# Side-chain changes in a nanobody modelled against a bacterial Ryr domain protein

The starting design was a nanobody (VHH) modelled on a mostly helical face of a bacterial ryanodine receptor Ryr domain-containing protein.

Target sequence, possibly a single domain of that protein: MKIQEIASVCHEANRELCNALRDPSQRPWMEAEEWQRASAIAGVQFCLDNPKAPASANHNAWLKQKKAEGWVYGGVKDPVKKTHPCMVPYKDLPKEQQAKDHLFKAIVSALAPLLEG

Starting nanobody sequence: EVQLVESGGGVVQPGGSLRLSCAASGFTFSIFLMSWVRQAPGKGPEWVSSILGNGSLTLYADSVKGRFTISRDNSKNTLYLQMNSLRPEDTALYYCAKEFPFDYEFDYSSQGTLVTVSS

All structures were predicted, and every outcome reflects a computed assessment of the interface rather than a measurement. Residues are numbered sequentially along each chain, without an antibody numbering scheme.

At the centre, binder Phe100, Pro101 and Phe102 lay against a surface that included target Gly43, Phe46, Ala61 and Trp62. Binder Trp47, Leu52, Leu57 and Leu59 followed the target from Glu34 to Gln45. Binder Asn54 and Ser56 hydrogen-bonded to target Asp49, while binder Lys98 and Glu105 formed salt bridges with target Glu69 and Lys77, respectively. Each variant was made from the current lead, initially this design, and compared with it.

## Leu57Trp

Binder Leu57, which rested on target Ile41, Ala42 and Gln45, became tryptophan. The variant was a poorer predicted binder and was dropped. It could not be placed reliably on the target, perhaps because the indole was too bulky to lie so close to the helix.

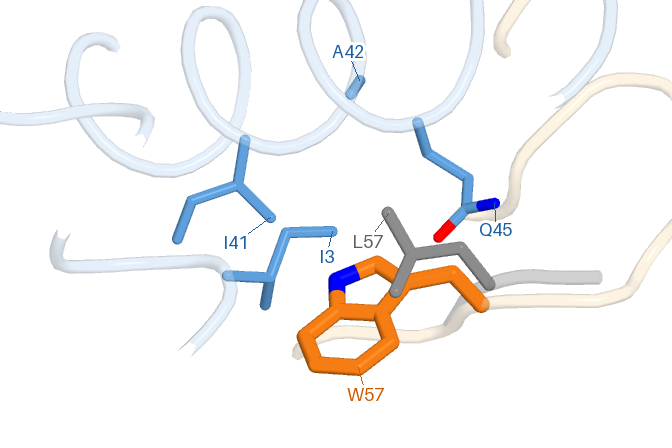
Leu57Trp is shown with the old side chain in gray, the new one in orange and target residues, including Ile41, Ala42 and Gln45, in blue. In every panel, a dashed line is a polar contact in that particular model; the text goes by what most predictions agree on, which may be fewer bonds.

## Ser56Lys

Lysine replaced binder Ser56, a hydrogen-bond partner of target Asp49. A predicted loss followed, and serine stayed. No dependable binding geometry emerged. Although lysine complements aspartate in charge, its long side chain probably could not stand in for a short, well-placed hydroxyl.

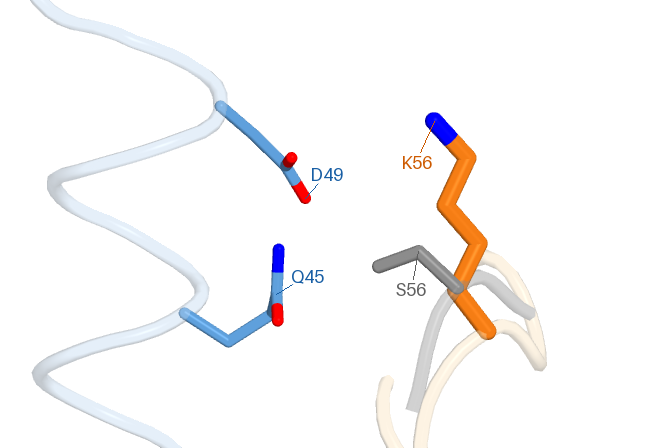
Ser56Lys is shown beside target Gln45 and Asp49.

## Phe106Leu

Binder Phe106, in contact with target Trp35, was changed to leucine. This gave a predicted gain, and the variant became the current lead. Leucine still met Trp35, binder Tyr104 no longer did, and binder Glu99 gained a hydrogen bond to target Ser39. The smaller side chain may have let the loop settle more comfortably.

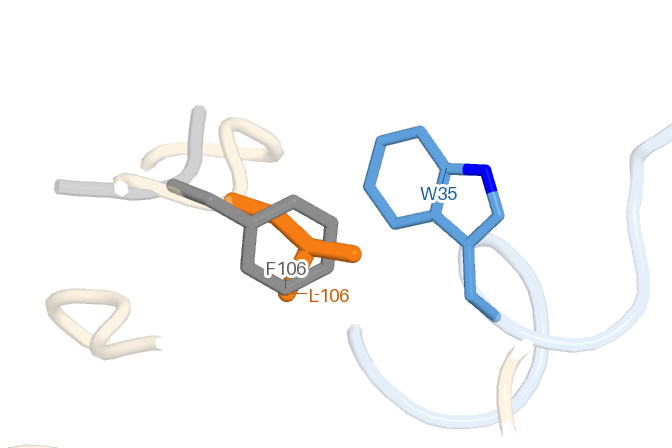
Phe106Leu is shown with target Trp35.

## Thr28His

In the current lead, binder Thr28 hydrogen-bonded to target Gln65. Changing it to histidine left predicted binding about the same, so threonine was retained. His28 reached Gln65 through a backbone hydrogen bond. Binder Phe102 lost its packing with target Phe46 and Cys47, as did binder Asp103 with target Trp62, and the contacts did not explain why this cost so little.

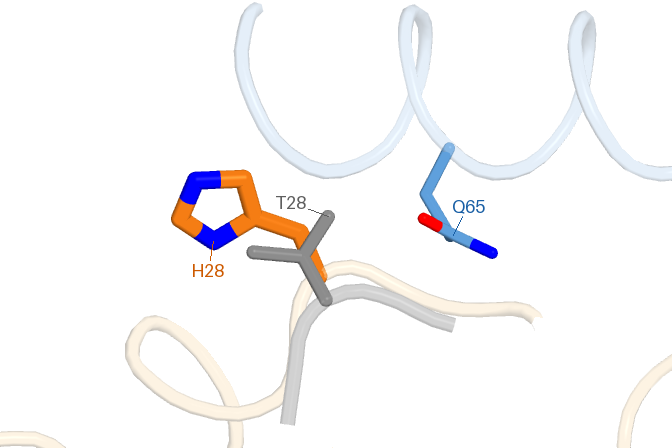
Thr28His is shown with target Gln65.

## Thr28Gln

The same threonine, bonded to target Gln65, was next changed to glutamine. The result was again essentially neutral, and the change was not kept. Binder Gln28 only grazed Gln65, suggesting that the threonine's hydrogen bond contributed little.

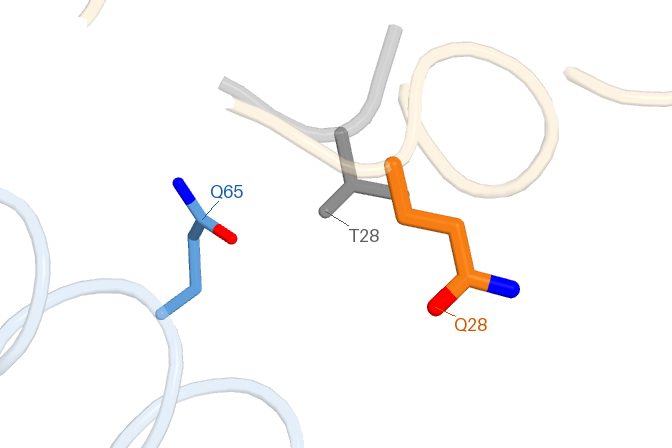
Thr28Gln is shown with target Gln65.

## Phe32Leu and Tyr104Phe

Binder Phe32, which lay against target Gln65, became leucine, and binder Tyr104, on target Ser39 and Ala40, became phenylalanine. The pair made a better predicted binder, and both were carried forward.

Leu32 scarcely reached Gln65, while the new phenylalanine kept the tyrosine's partners. Binder Thr28 gained a backbone hydrogen bond to Gln65; the one between binder Asp62 and target Glu34 disappeared, along with binder Asp103's packing against target Trp62. Removing a hydroxyl may have made the ring cheaper to bury, but neither change was tested alone.

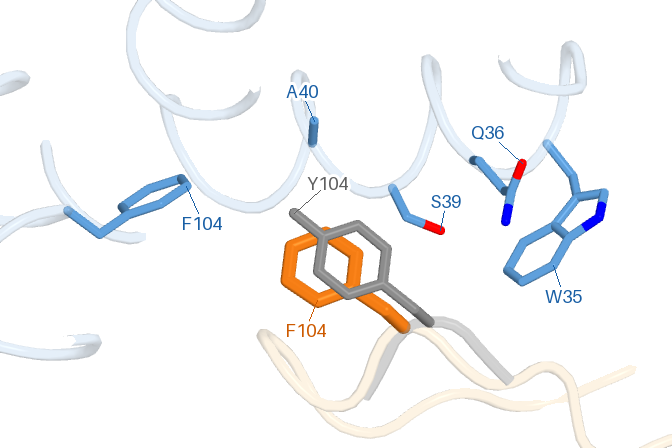
Binder Tyr104Phe is shown with target Trp35, Gln36, Ser39, Ala40 and the target's own Phe104.

## Leu106Pro

Proline replaced binder Leu106, which touched target Trp35. There was no appreciable predicted gain or loss, and leucine remained. Proline kept that contact, binder Val37 and Ala97 also met Trp35, and binder Asp103 returned to target Trp62. Compact nonpolar residues of either shape seemed to suit the site.

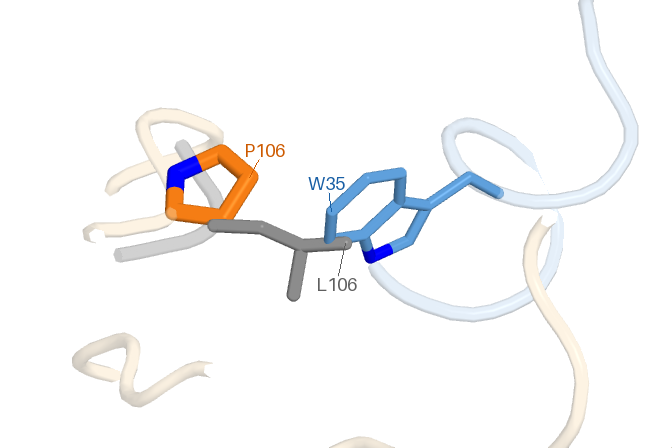
Leu106Pro is shown with target Trp35.

## Phe27Trp and Phe104Tyr

Binder Phe27, against target Gln65, became tryptophan, while binder Phe104, on target Ser39 and Ala40, reverted to tyrosine. The combination produced a predicted loss and was discarded.

Trp27 only brushed Gln65, and Tyr104 made glancing contacts around Ser39 and Ala40. Binder Asp107 gained a salt bridge with target Lys66, but binder Thr28 lost its backbone bond to Gln65 and binder Leu52 left target Ala42. Both larger rings may have seated less well, though their effects could not be separated.

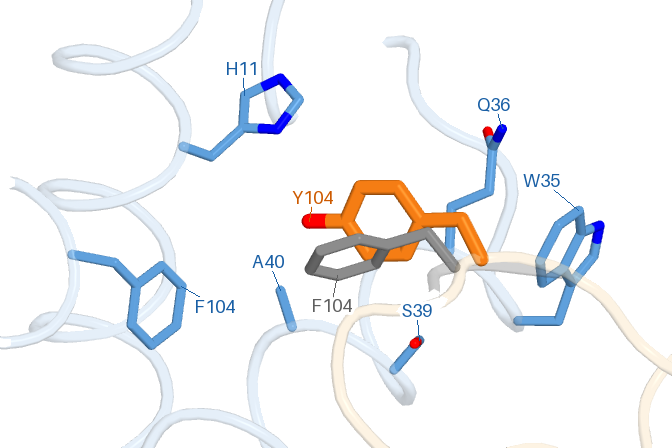
Binder Phe104Tyr is shown among target His11, Trp35, Gln36, Ser39 and Ala40.

## Phe100Val

Binder Phe100, which sat on target Ala61 and Trp62, was reduced to valine. The predicted loss was large, and phenylalanine stayed. The variant's position on the target was uncertain. A short, branched side chain probably could not fill the space that the ring had occupied.

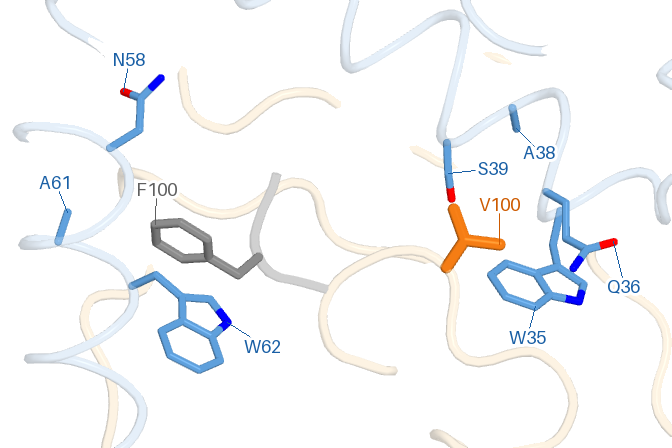
Phe100Val is laid onto the earlier design's pose, with target residues including Asn58, Ala61 and Trp62.

## Pro101Ile

Binder Pro101, touching target Phe46, became isoleucine. This variant was a better predicted binder and took over as the current lead. Ile101 covered target Ala42 and Gly43 as well as Phe46, and binder Leu33 came against target Ser39. Small alanine and glycine residues leave room on a helix surface, which isoleucine plausibly filled better.

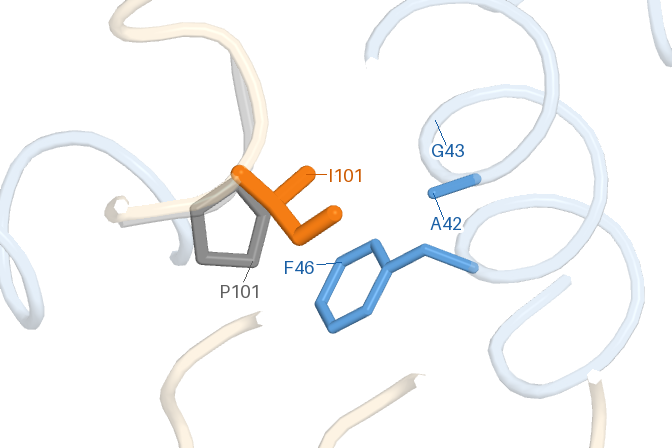
Pro101Ile is shown with target Ala42, Gly43 and Phe46.

## Phe100Val beside Ile101

Valine was again substituted for binder Phe100, which still rested on target Ala61 and Trp62. The result was a much poorer predicted binder, which was not kept.

Val100 touched target Trp62 and Gln65 but not Ala61. Binder Leu33 lost target Ser39, and binder Ile101 lost target Ala42. New contacts from binder Leu32, Asp62 and Lys98 did not compensate, suggesting that the ring also supported the packing around it.

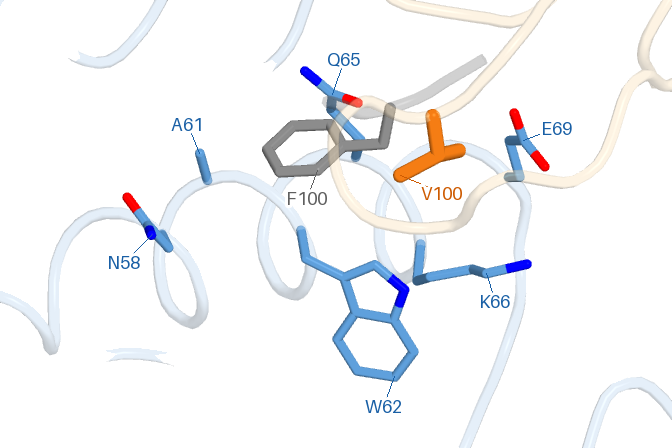
Phe100Val is shown with target residues including Ala61, Trp62 and Gln65.

## Leu57Thr and Glu99Phe

Threonine replaced binder Leu57, on target Ile41, Ala42 and Gln45, and phenylalanine replaced binder Glu99, hydrogen-bonded to target Ser39. A large predicted loss ruled the pair out. The complex could not be modelled with confidence. Reduced nonpolar coverage, a bulky ring in place of a hydrogen-bond acceptor, or both could have been responsible.

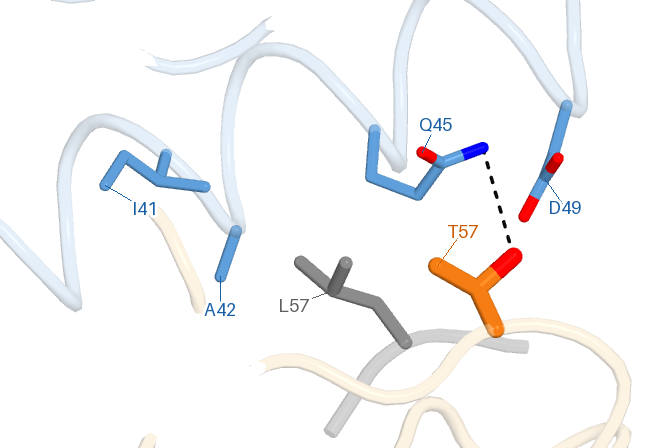
Leu57Thr is shown with target Ile41, Ala42, Gln45 and Asp49.

## Thr28Tyr and Leu59Arg

Binder Thr28, by now only grazing target Gln65, became tyrosine, and binder Leu59, on target Ala38 and Ile41, became arginine. The variant was a poorer predicted binder, so the current lead stood.

Tyr28 lay along target Lys64 and Gln65, with a backbone hydrogen bond to the latter. Arg59 kept leucine's partners, while binder Leu52 lost target Ala42. Placing a charge on a nonpolar patch was a plausible cost, although the tyrosine could not be excluded.

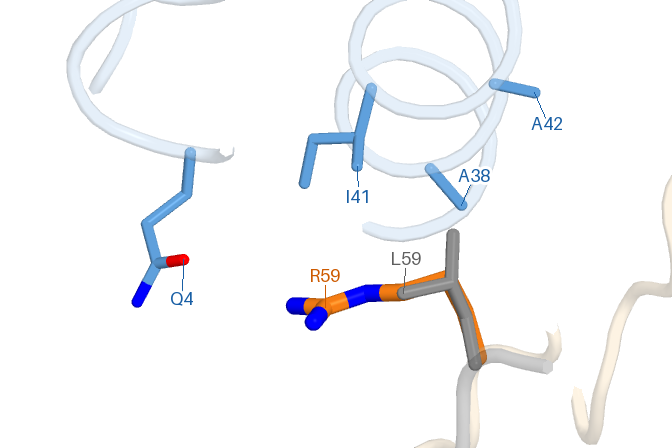
Leu59Arg is shown with target Gln4, Ala38, Ile41 and Ala42.

## Leu57Tyr and Phe100Val

Binder Leu57, against target Ile41, Ala42 and Gln45, became tyrosine, and binder Phe100, against target Ala61 and Trp62, became valine. Together they caused a large predicted loss and were dropped. No reliable arrangement was found. Since valine alone had already been very costly, the result said little about the tyrosine.

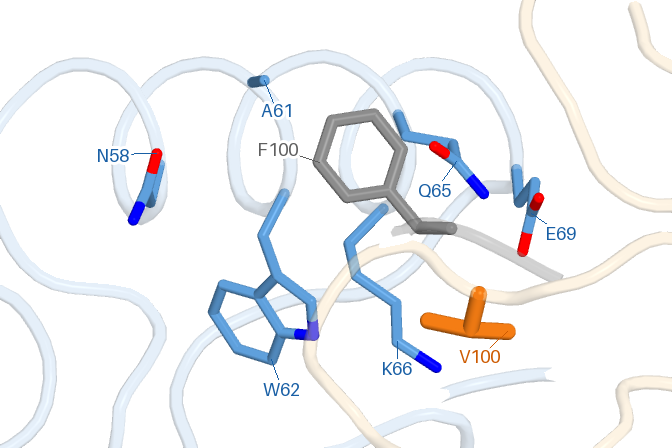
Phe100Val is shown near target Asn58, Ala61, Trp62 and Gln65.

## Ser56Tyr

Binder Ser56, hydrogen-bonded to target Asp49, was changed to tyrosine. This was a far poorer predicted binder, and serine was retained.

Tyr56 found no consistent partner, and binder Leu33, Leu52 and Ile101 lost contact with target Ser39, Ala42 and Gly43, respectively. Added contacts from binder Asp62 and Glu105 did not offset this. As with lysine, the side chain was probably too long to reproduce serine's bond.

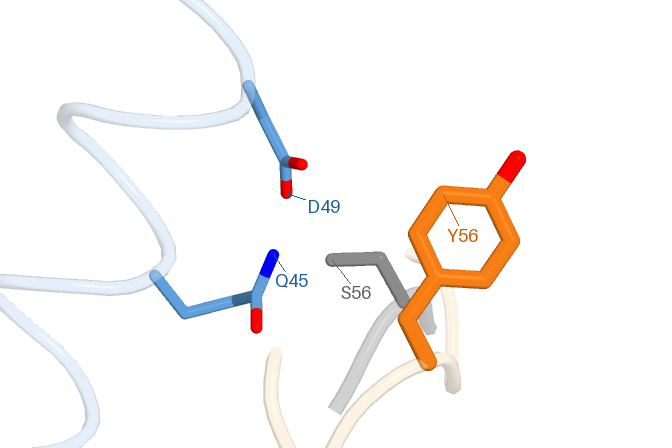
Ser56Tyr is shown beside target Gln45 and Asp49.

## Ser50Ala

Alanine replaced binder Ser50, which lightly touched target Ala38. The change brought a predicted loss and was not adopted. Ala50 had no lasting target contact, binder Leu33 left target Ser39, and binder Asp62 regained its backbone bond to target Glu34. These shifts did not clearly explain the loss; the hydroxyl may have helped organise the binder's own surface.

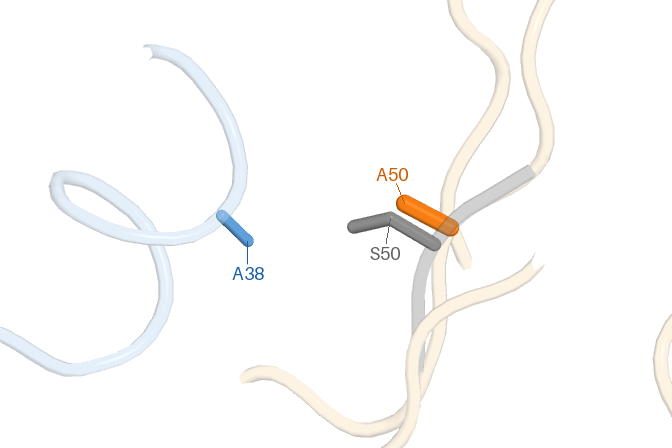
Ser50Ala is shown with target Ala38.

## Asp103Ser and Asp107Glu

Binder Asp103, in marginal contact with target Trp62, became serine, and binder Asp107, near the similarly charged target Glu69, became glutamate. A predicted gain made this variant the current lead.

Ser103 still only skimmed Trp62. Glu107 remained near Glu69 but formed a salt bridge with target Lys66, and binder Glu105 gained a hydrogen bond to target His84. Glutamate's longer reach may have helped, as may removing a charge beside Trp62.

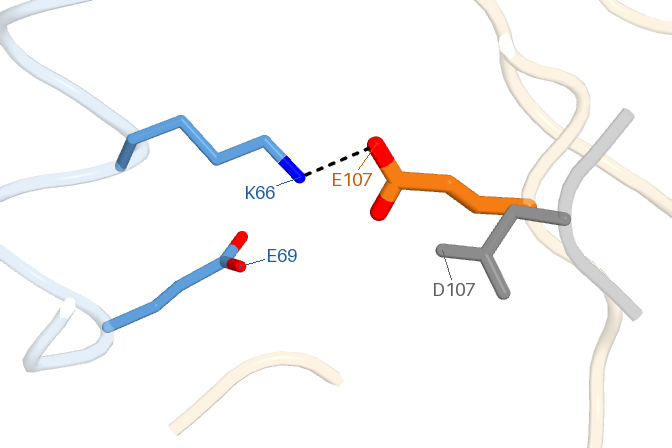
Asp107Glu is shown with target Lys66 and Glu69.

## Leu52Trp and Ile101Glu

Binder Leu52, on target Ala42 and Gln45, became tryptophan, and binder Ile101, on target Ala42 and Phe46, became glutamate. The variant was a much poorer predicted binder and was set aside. It had no trustworthy placement. Crowding by the indole and burial of a carboxylate were both plausible causes.

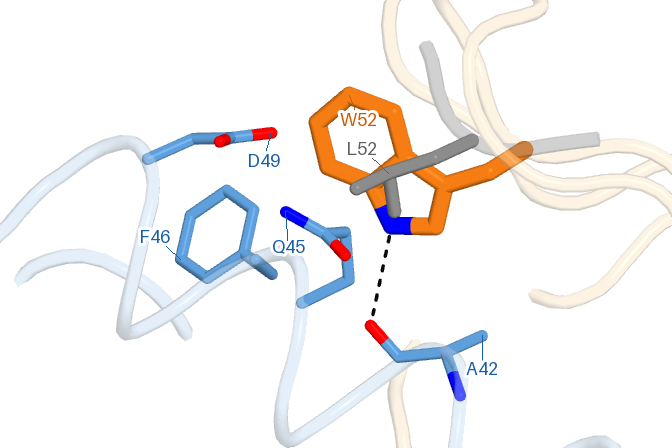
Leu52Trp is shown with target Ala42, Gln45, Phe46 and Asp49.

## Phe100Val and Leu106Tyr

Valine replaced binder Phe100, now touching target Ala61, Trp62 and Gln65, and tyrosine replaced binder Leu106, on target Trp35. The predicted loss was large, and neither change was kept.

Val100 lost Ala61, while Tyr106 stayed on Trp35. Binder Thr28 gained a backbone bond to Gln65, and binder Glu46 approached the like charge of target Glu34. Losing the Phe100 ring was probably enough to account for the outcome.

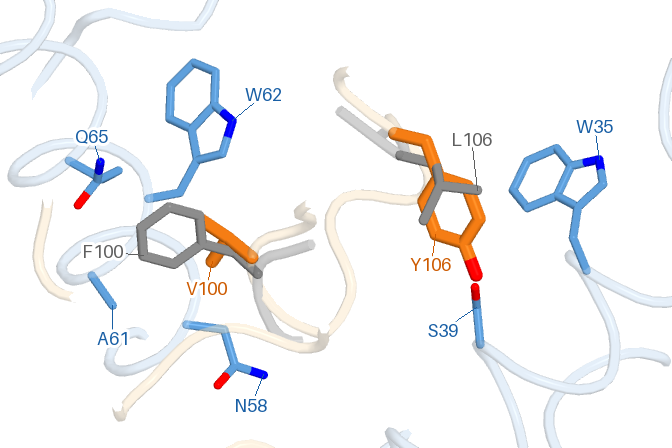
Phe100Val and Leu106Tyr are shown with target residues including Trp35, Ala61, Trp62 and Gln65.

## The final design

The best design overall carried Phe32Leu, Pro101Ile, Asp103Ser, Tyr104Phe, Phe106Leu and Asp107Glu. It was a far better predicted binder than the start, with a confidently modelled interface.

Final nanobody sequence: EVQLVESGGGVVQPGGSLRLSCAASGFTFSILLMSWVRQAPGKGPEWVSSILGNGSLTLYADSVKGRFTISRDNSKNTLYLQMNSLRPEDTALYYCAKEFIFSFELEYSSQGTLVTVSS

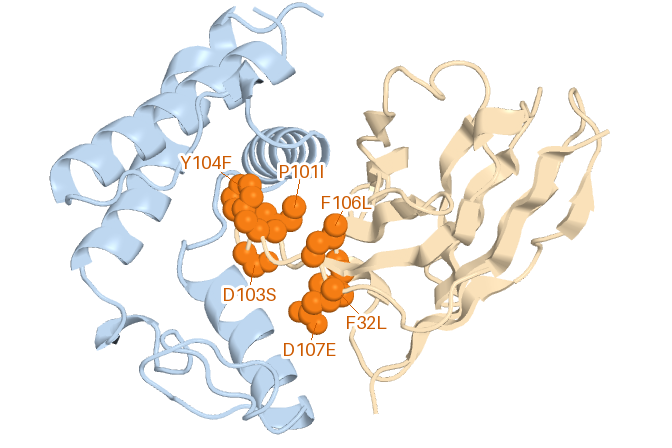
The whole final complex is shown with the target in pale blue, the binder in pale orange and side chains that differ from the start as orange spheres.

## What the predictions favored

The predictions favored a nonpolar centre: an aromatic ring at binder position 100 against target Ala61 and Trp62, isoleucine at 101 over target Ala42 and Phe46, and a compact residue such as leucine or proline at 106 beside target Trp35. Phenylalanine at binder position 104 and leucines at 52, 57 and 59 also appeared suitable, although most of that evidence came from paired changes. Binder Trp47 and Phe102 packed broadly but were never varied.

Around this centre, the predictions favored serine at binder position 56, facing target Asp49, and serine at 50. Binder Ser103 and Glu107 were favored as a pair, with the glutamate reaching target Lys66, while binder position 28 tolerated other polar residues without benefit.

The clearest changes to avoid were shrinking binder Phe100 to valine, putting long or bulky side chains at 56, placing tryptophan at 57 and removing the hydroxyl at 50. Charges at binder positions 59 and 101, which faced nonpolar target surface, were also suspect, though neither was tested alone.